Scientist: The target is the sporulation protein YqfC from Coprobacter fastidiosus, or possibly one domain of it: MKNLYVDDFSHTVQISKLSIGLNVSEAGVIKEIEPNQFVRVKSIEGNSVIKLENTVGDGILLSEGETEYFFIDRHIELVSGSVNIMY

The starting design is a 94-residue minibinder: SERIEQLLIIIMSMQPRLRRALGSDFVQELIAAVASGDDAAGIRVVRRFIRRIRRRLRESDSEEERHEYARLDSNLNSLLRLLRARQAEEEDSS

Predicted structure:
Amino acid sequence: MKNLYVDDFSHTVQISKLSIGLNVSEAGVIKEIEPNQFVRVKSIEGNSVIKLENTVGDGILLSEGETEYFFIDRHIELVSGSVNIMY
Amino acid sequence: SERIEQLLIIIMSMQPRLRRALGSDFVQELIAAVASGDDAAGIRVVRRFIRRIRRRLRESDSEEERHEYARLDSNLNSLLRLLRARQAEEEDSS
């Protein structure tokens, strides 16, 4: 059975592509995430920094417990910290 | 459908930061462009916002601002990719 996700503005019971969860604490490109994938990323403990294929600057900083959404073109990399990824 | 939901999720996630960086008028322009259903117009608006955010990032001396601009840049690029995907799907469906 698919896991159903409802967010505040969609109020739908379906975000089927966010049915798989993965905890990542090792720095580097996250191999499980394929190109053209919509993902949700949440920092688990403390701050985490991530980069996408063409991230400019020092990277994307997520404070503890903070979430962000991405549509991945080629890859997503954990630079530091630890995250939960739903896809 | 699923693409519109993904677009809305990203817009709502980025909205407070975009408002701080560029102001409420820019947020309203982005929402209108994405909601219009005219993907080519939406792509043009998003690309303009990306250029402005990247300029701000290059000029910033604050590490916190650079992280915020990088995050906004990632949100805008995600919107761009979603709009292009929807445009391509519509062309394939003819």

Where do they meet?

Colleague: Binder helices 1 and 5 lie mainly against the target's strands, around F38, I60 and E66 through F71, and reach its loop at V56 to G59. Every structure and every shift in binding here comes from computation, not experiment.

Scientist: The first step is N77→Q in binder helix 5, where the asparagine has no lasting target contact. What happens?

Colleague: It is predicted to impair binding severely. The model cannot place the binder reliably, and the contacts don't explain why.

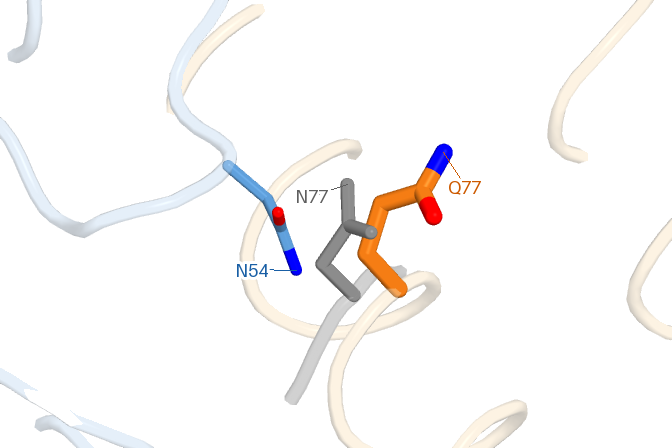
N77→Q near target N54, with the old side chain gray, the new one orange and target residues blue. Each close-up shows one of several predicted models, with close polar atoms joined by dashes; some don't hold up in repeat predictions, and the text doesn't count them.

Scientist: What about E5→F/I9→F in helix 1? E5 grazes target Q14, while I9 rests on target F38 and Y69.

Colleague: That variant is much less likely to bind, by the model. No dependable arrangement emerges. Two added rings may crowd this face, though either could be responsible.

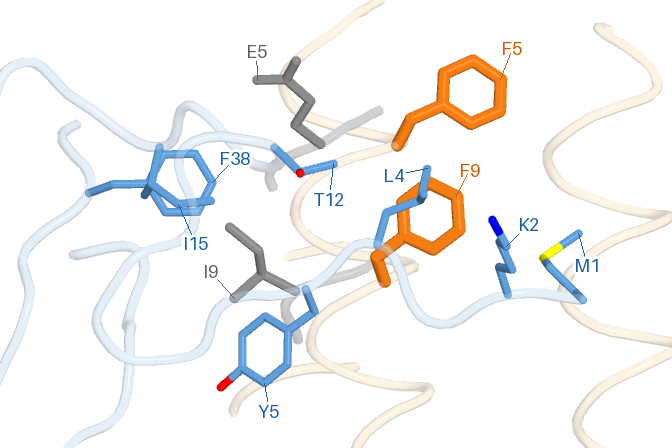
E5→F/I9→F with nearby target residues, including T12, I15 and F38.

Scientist: Next is R81→D in helix 5. The arginine forms a salt bridge with target E53, hydrogen-bonds to F71's backbone and lies against F71 and D73.

Colleague: Expect a far weaker binder, with no settled placement. Aspartate probably lacks the reach for those contacts, and it brings negative charge toward two target acids.

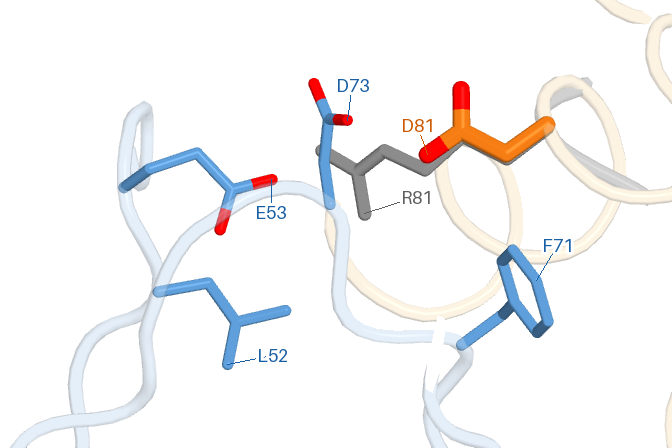
R81→D overlaid on the parent's pose, with target E53, F71 and D73.

Scientist: And R71→V/S74→F, in the same helix? R71 pairs with target E66 and E68, touches I60 and hydrogen-bonds to T67's backbone. S74 sits against target I60 and F70.

Colleague: This is expected to hurt badly, and the docking becomes uncertain. Valine cannot make salt bridges, and phenylalanine may be too large for serine's space.

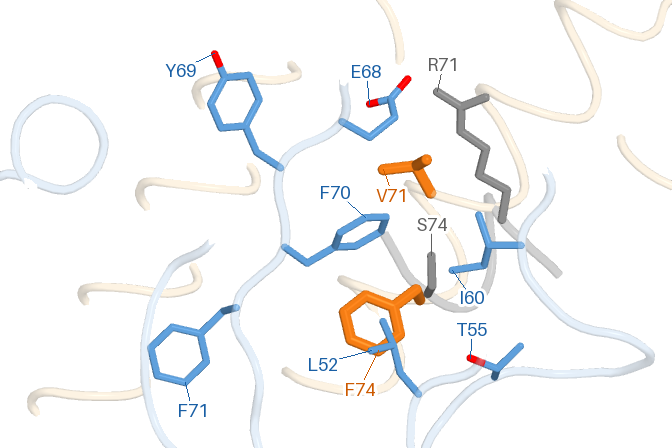
R71→V/S74→F with target residues including I60, E68 and F70.

Scientist: How does I9→A/L82→F fare? I9 contacts target F38 and Y69, and L82, in helix 5, contacts target F71.

Colleague: It is far inferior by the score. F82 still meets target F71, while A9 touches target I15 and Y69 but loses F38. Thinner hydrophobic packing could be the cost, although the larger ring at 82 may contribute.

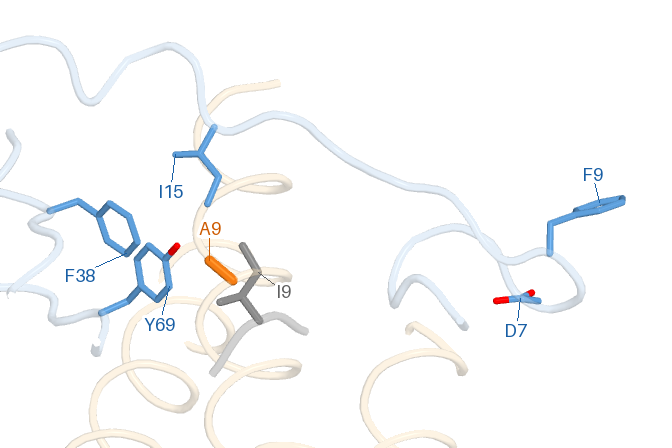
I9→A with target residues including I15, F38 and Y69.

Scientist: Take H67→V/D73→K in helix 5. H67 lies against target D58 and L61 and hydrogen-bonds to G59's backbone. The binder's D73 touches target V56.

Colleague: The model makes binding much less likely and offers no trustworthy pose. Valine's side chain cannot supply that hydrogen bond, but the charge reversal at 73 is another suspect.

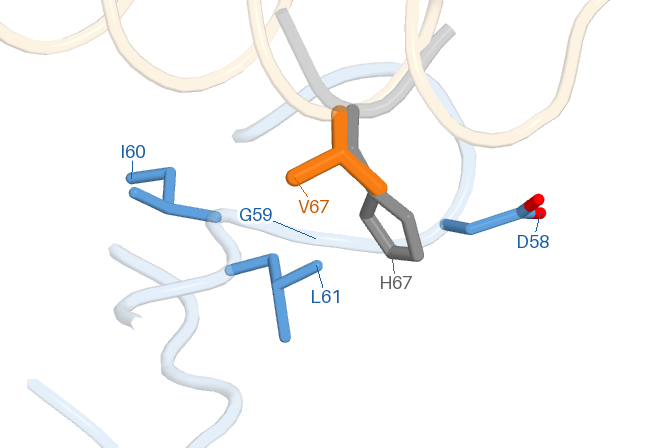
H67→V overlaid on the parent's pose, with target D58 through L61.

Scientist: Now R3→L/R66→Q. R3, in helix 1, brushes target F71, and R66, in helix 5, makes a salt bridge with target D58.

Colleague: The pair is predicted to impair binding greatly, leaving the complex ill-defined. Neutralizing R66 may leave target D58 facing binder E63 with no compensating charge, though R3's share is unknown.

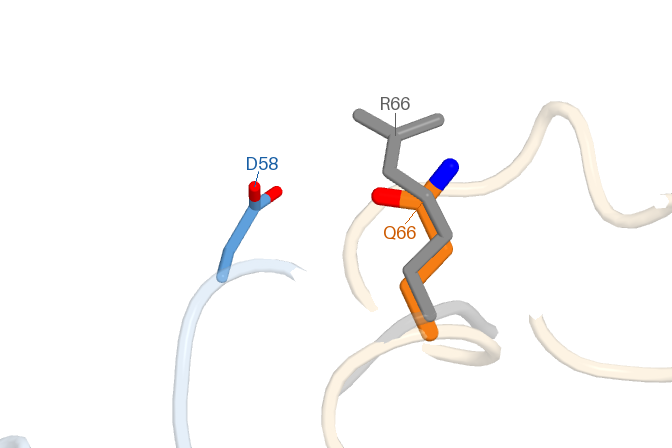
R66→Q overlaid on the parent's pose, with target D58.

Scientist: What of L7→I/F26→Y, in helices 1 and 3? Neither original residue holds a consistent target contact.

Colleague: A much weaker binder is expected, and its position is unresolved. The contacts offer no explanation; perhaps the binder's own packing changes.

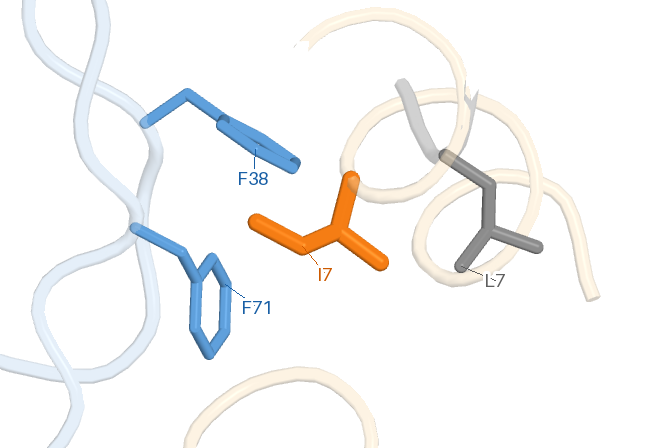
L7→I with target F38 and F71.

Scientist: Then comes R54→F/D73→G. These binder residues, in helices 4 and 5, both lean on target V56.

Colleague: By the score it is greatly inferior, with no credible binding mode. The support around target V56 may be disturbed, and glycine can loosen a helix.

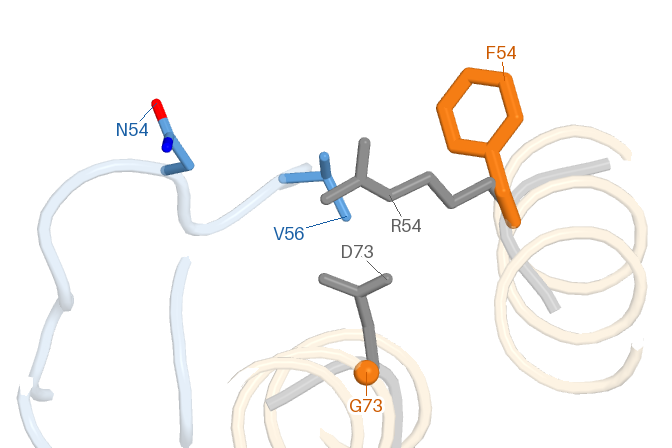
R54→F/D73→G overlaid on the parent's pose, with target N54 and V56.

Scientist: What does S74→T do alone, with serine nestled against target I60 and F70?

Colleague: It is expected to hurt considerably. Threonine keeps both neighbors, but binder R54 loses target V56 and binder H67 stops packing against target D58. The extra methyl may wedge the helix away from the loop.

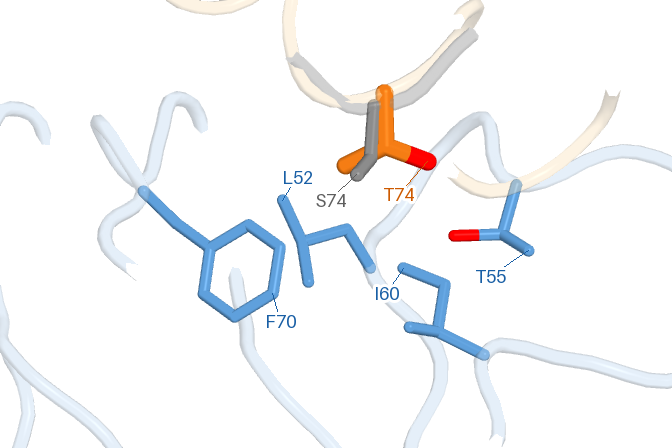
S74→T with target L52, T55, I60 and F70.

Scientist: And A70→E, one helical turn earlier? The alanine skims target V56, G59 and I60.

Colleague: Binding is predicted to suffer heavily, and the model finds no convincing fit. Glutamate probably needs more room, and it adds an acid near target D58.

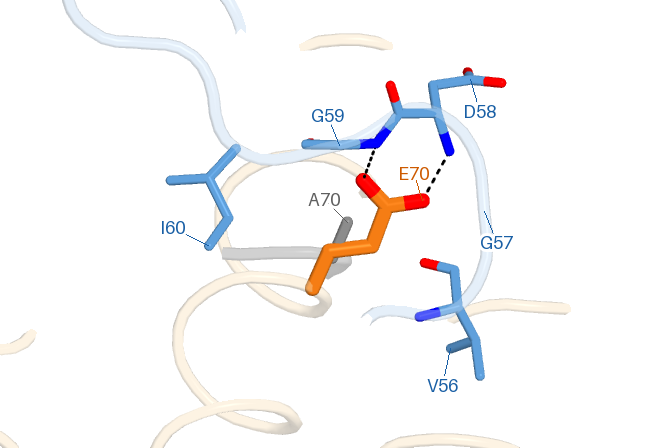
A70→E with target V56 through I60.

Scientist: Consider R17→H/A70→W. R17, in helix 2, forms a salt bridge with target E68, and A70 has those same light contacts.

Colleague: This is far less likely to bind, by the model, which leaves the orientation in doubt. Tryptophan, like glutamate, may overfill position 70, while histidine probably gives up the salt bridge.

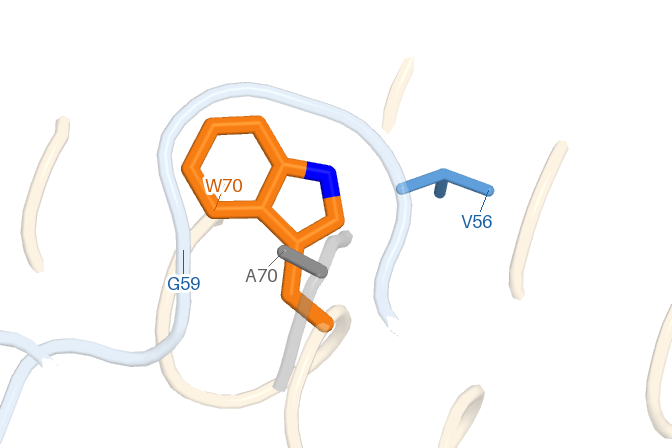
A70→W with target V56 and G59.

Scientist: What if two earlier mutations are combined, as L7→I/N77→Q? Neither L7 nor N77 regularly touches the target.

Colleague: The combination is predicted to improve binding, and becomes the parent sequence. I7 still makes no steady contact, Q77 brushes target N54, and binder M12 now meets target V6. Since N77→Q alone fares poorly, I7 matters in this pairing, perhaps by adjusting how the helices sit. The contacts don't settle it.

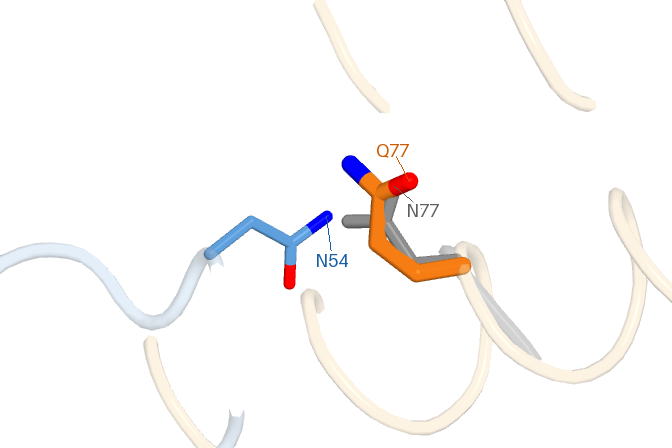
N77→Q beside target N54.

Scientist: On that parent, what about A85→L? This helix 5 alanine has no persistent partner on the target.

Colleague: It is expected to help, and is carried forward. Leucine reaches target F71, plausibly extending the hydrophobic cover that binder L82 gives the ring. Binder R81 gains a hydrogen bond to target N36 while losing its contacts with E53, N54 and D73.

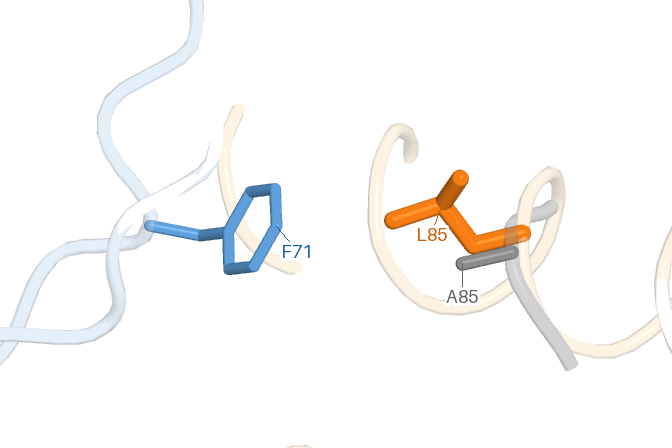
A85→L beside target F71.

Scientist: Next, F49→L in helix 4, where phenylalanine has no stable target contact.

Colleague: That is expected to be a far weaker binder, with no well-defined complex. Interface contacts don't account for it, but the ring may support the binder's fold.

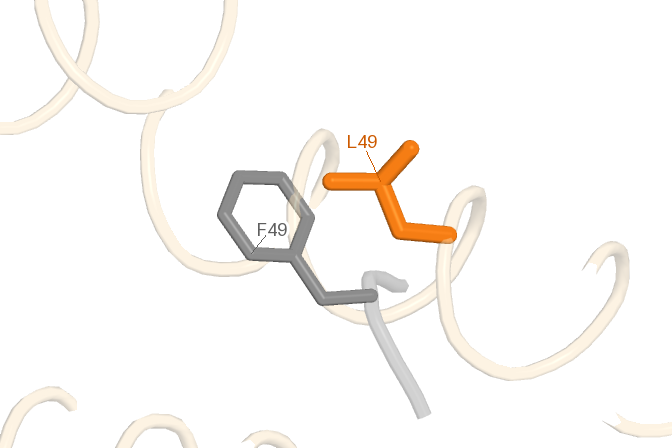
F49→L, with no target residue close enough to be drawn.

Scientist: How about S13→R/L85→M? S13, in helix 1, hydrogen-bonds to target E68, and L85 rests on target F71.

Colleague: The score makes it markedly inferior. R13 only grazes target F9, E68 and Y69, and M85 loses F71. The binder shifts, gaining contacts with target I15 and L61's backbone but losing others, including the salt bridge from R66 to target D58. Arginine's bulk or the missing leucine could be responsible.

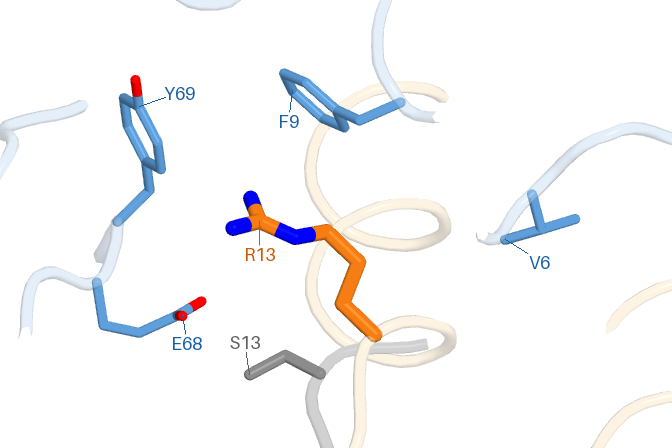
S13→R with target V6, F9, E68 and Y69.

Scientist: And S74→G/N75→M in helix 5? S74 adjoins target I60 and F70, and N75 hydrogen-bonds to target E68.

Colleague: This is superior by the score and becomes the parent sequence. G74 lightly touches target L52, I60 and F70, and M75 lies along target E68. Binder S13 and R17 release that glutamate, and binder E2 leaves target K17. In exchange, binder A70 settles onto target I60, S13 onto Y69, and Q15 hydrogen-bonds to E66. Glycine may let the helix sit closer, consistent with the poor results for threonine and phenylalanine, but methionine could share the credit.

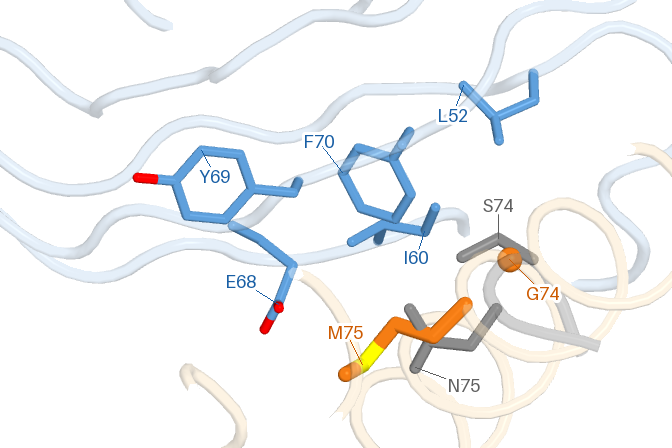
S74→G/N75→M with target L52, I60, E68, Y69 and F70.

Scientist: Which design is best overall?

Colleague: That one, carrying L7→I/S74→G/N75→M/N77→Q/A85→L. It is predicted to bind far better than the start, with a confidently modelled interface: SERIEQILIIIMSMQPRLRRALGSDFVQELIAAVASGDDAAGIRVVRRFIRRIRRRLRESDSEEERHEYARLDGMLQSLLRLLRLRQAEEEDSS

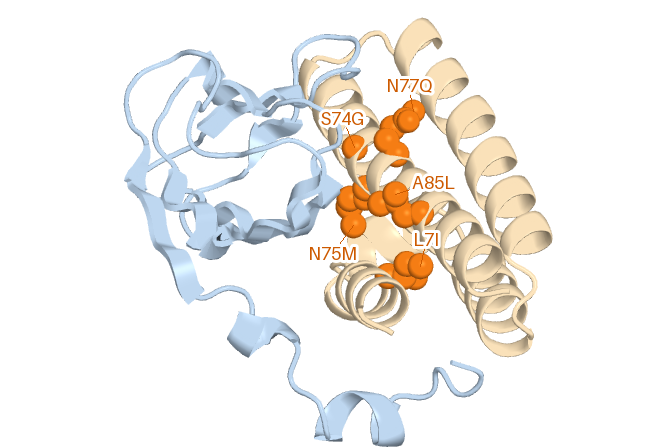
The final complex, with the target pale blue, the binder pale orange and side chains that differ from the start as orange spheres.

Scientist: So what does this target want from a binder?

Colleague: The predictions favor hydrophobic side chains over its aromatic residues: binder I9 and I10 on target F38 and Y69, and binder L82 and L85 on target F71. They favor arginines facing its acids: binder R66 at D58, R17 at E66, R71 at E66 and E68, and R81 at D73. Binder H67 and S78 add hydrogen bonds to the target backbone at G59 and F71.

Where helix 5 crosses target I60 and F70, small residues fare best: alanine at 70 and glycine at 74, the latter assessed only alongside M75. Binder Q77 hydrogen-bonds to target N54 in the final model, but is favored only together with I7. The predictions argue against bulk at binder positions 70 and 74, acids at 70 and 81, and assuming that a residue away from the interface, such as F49, is free to change.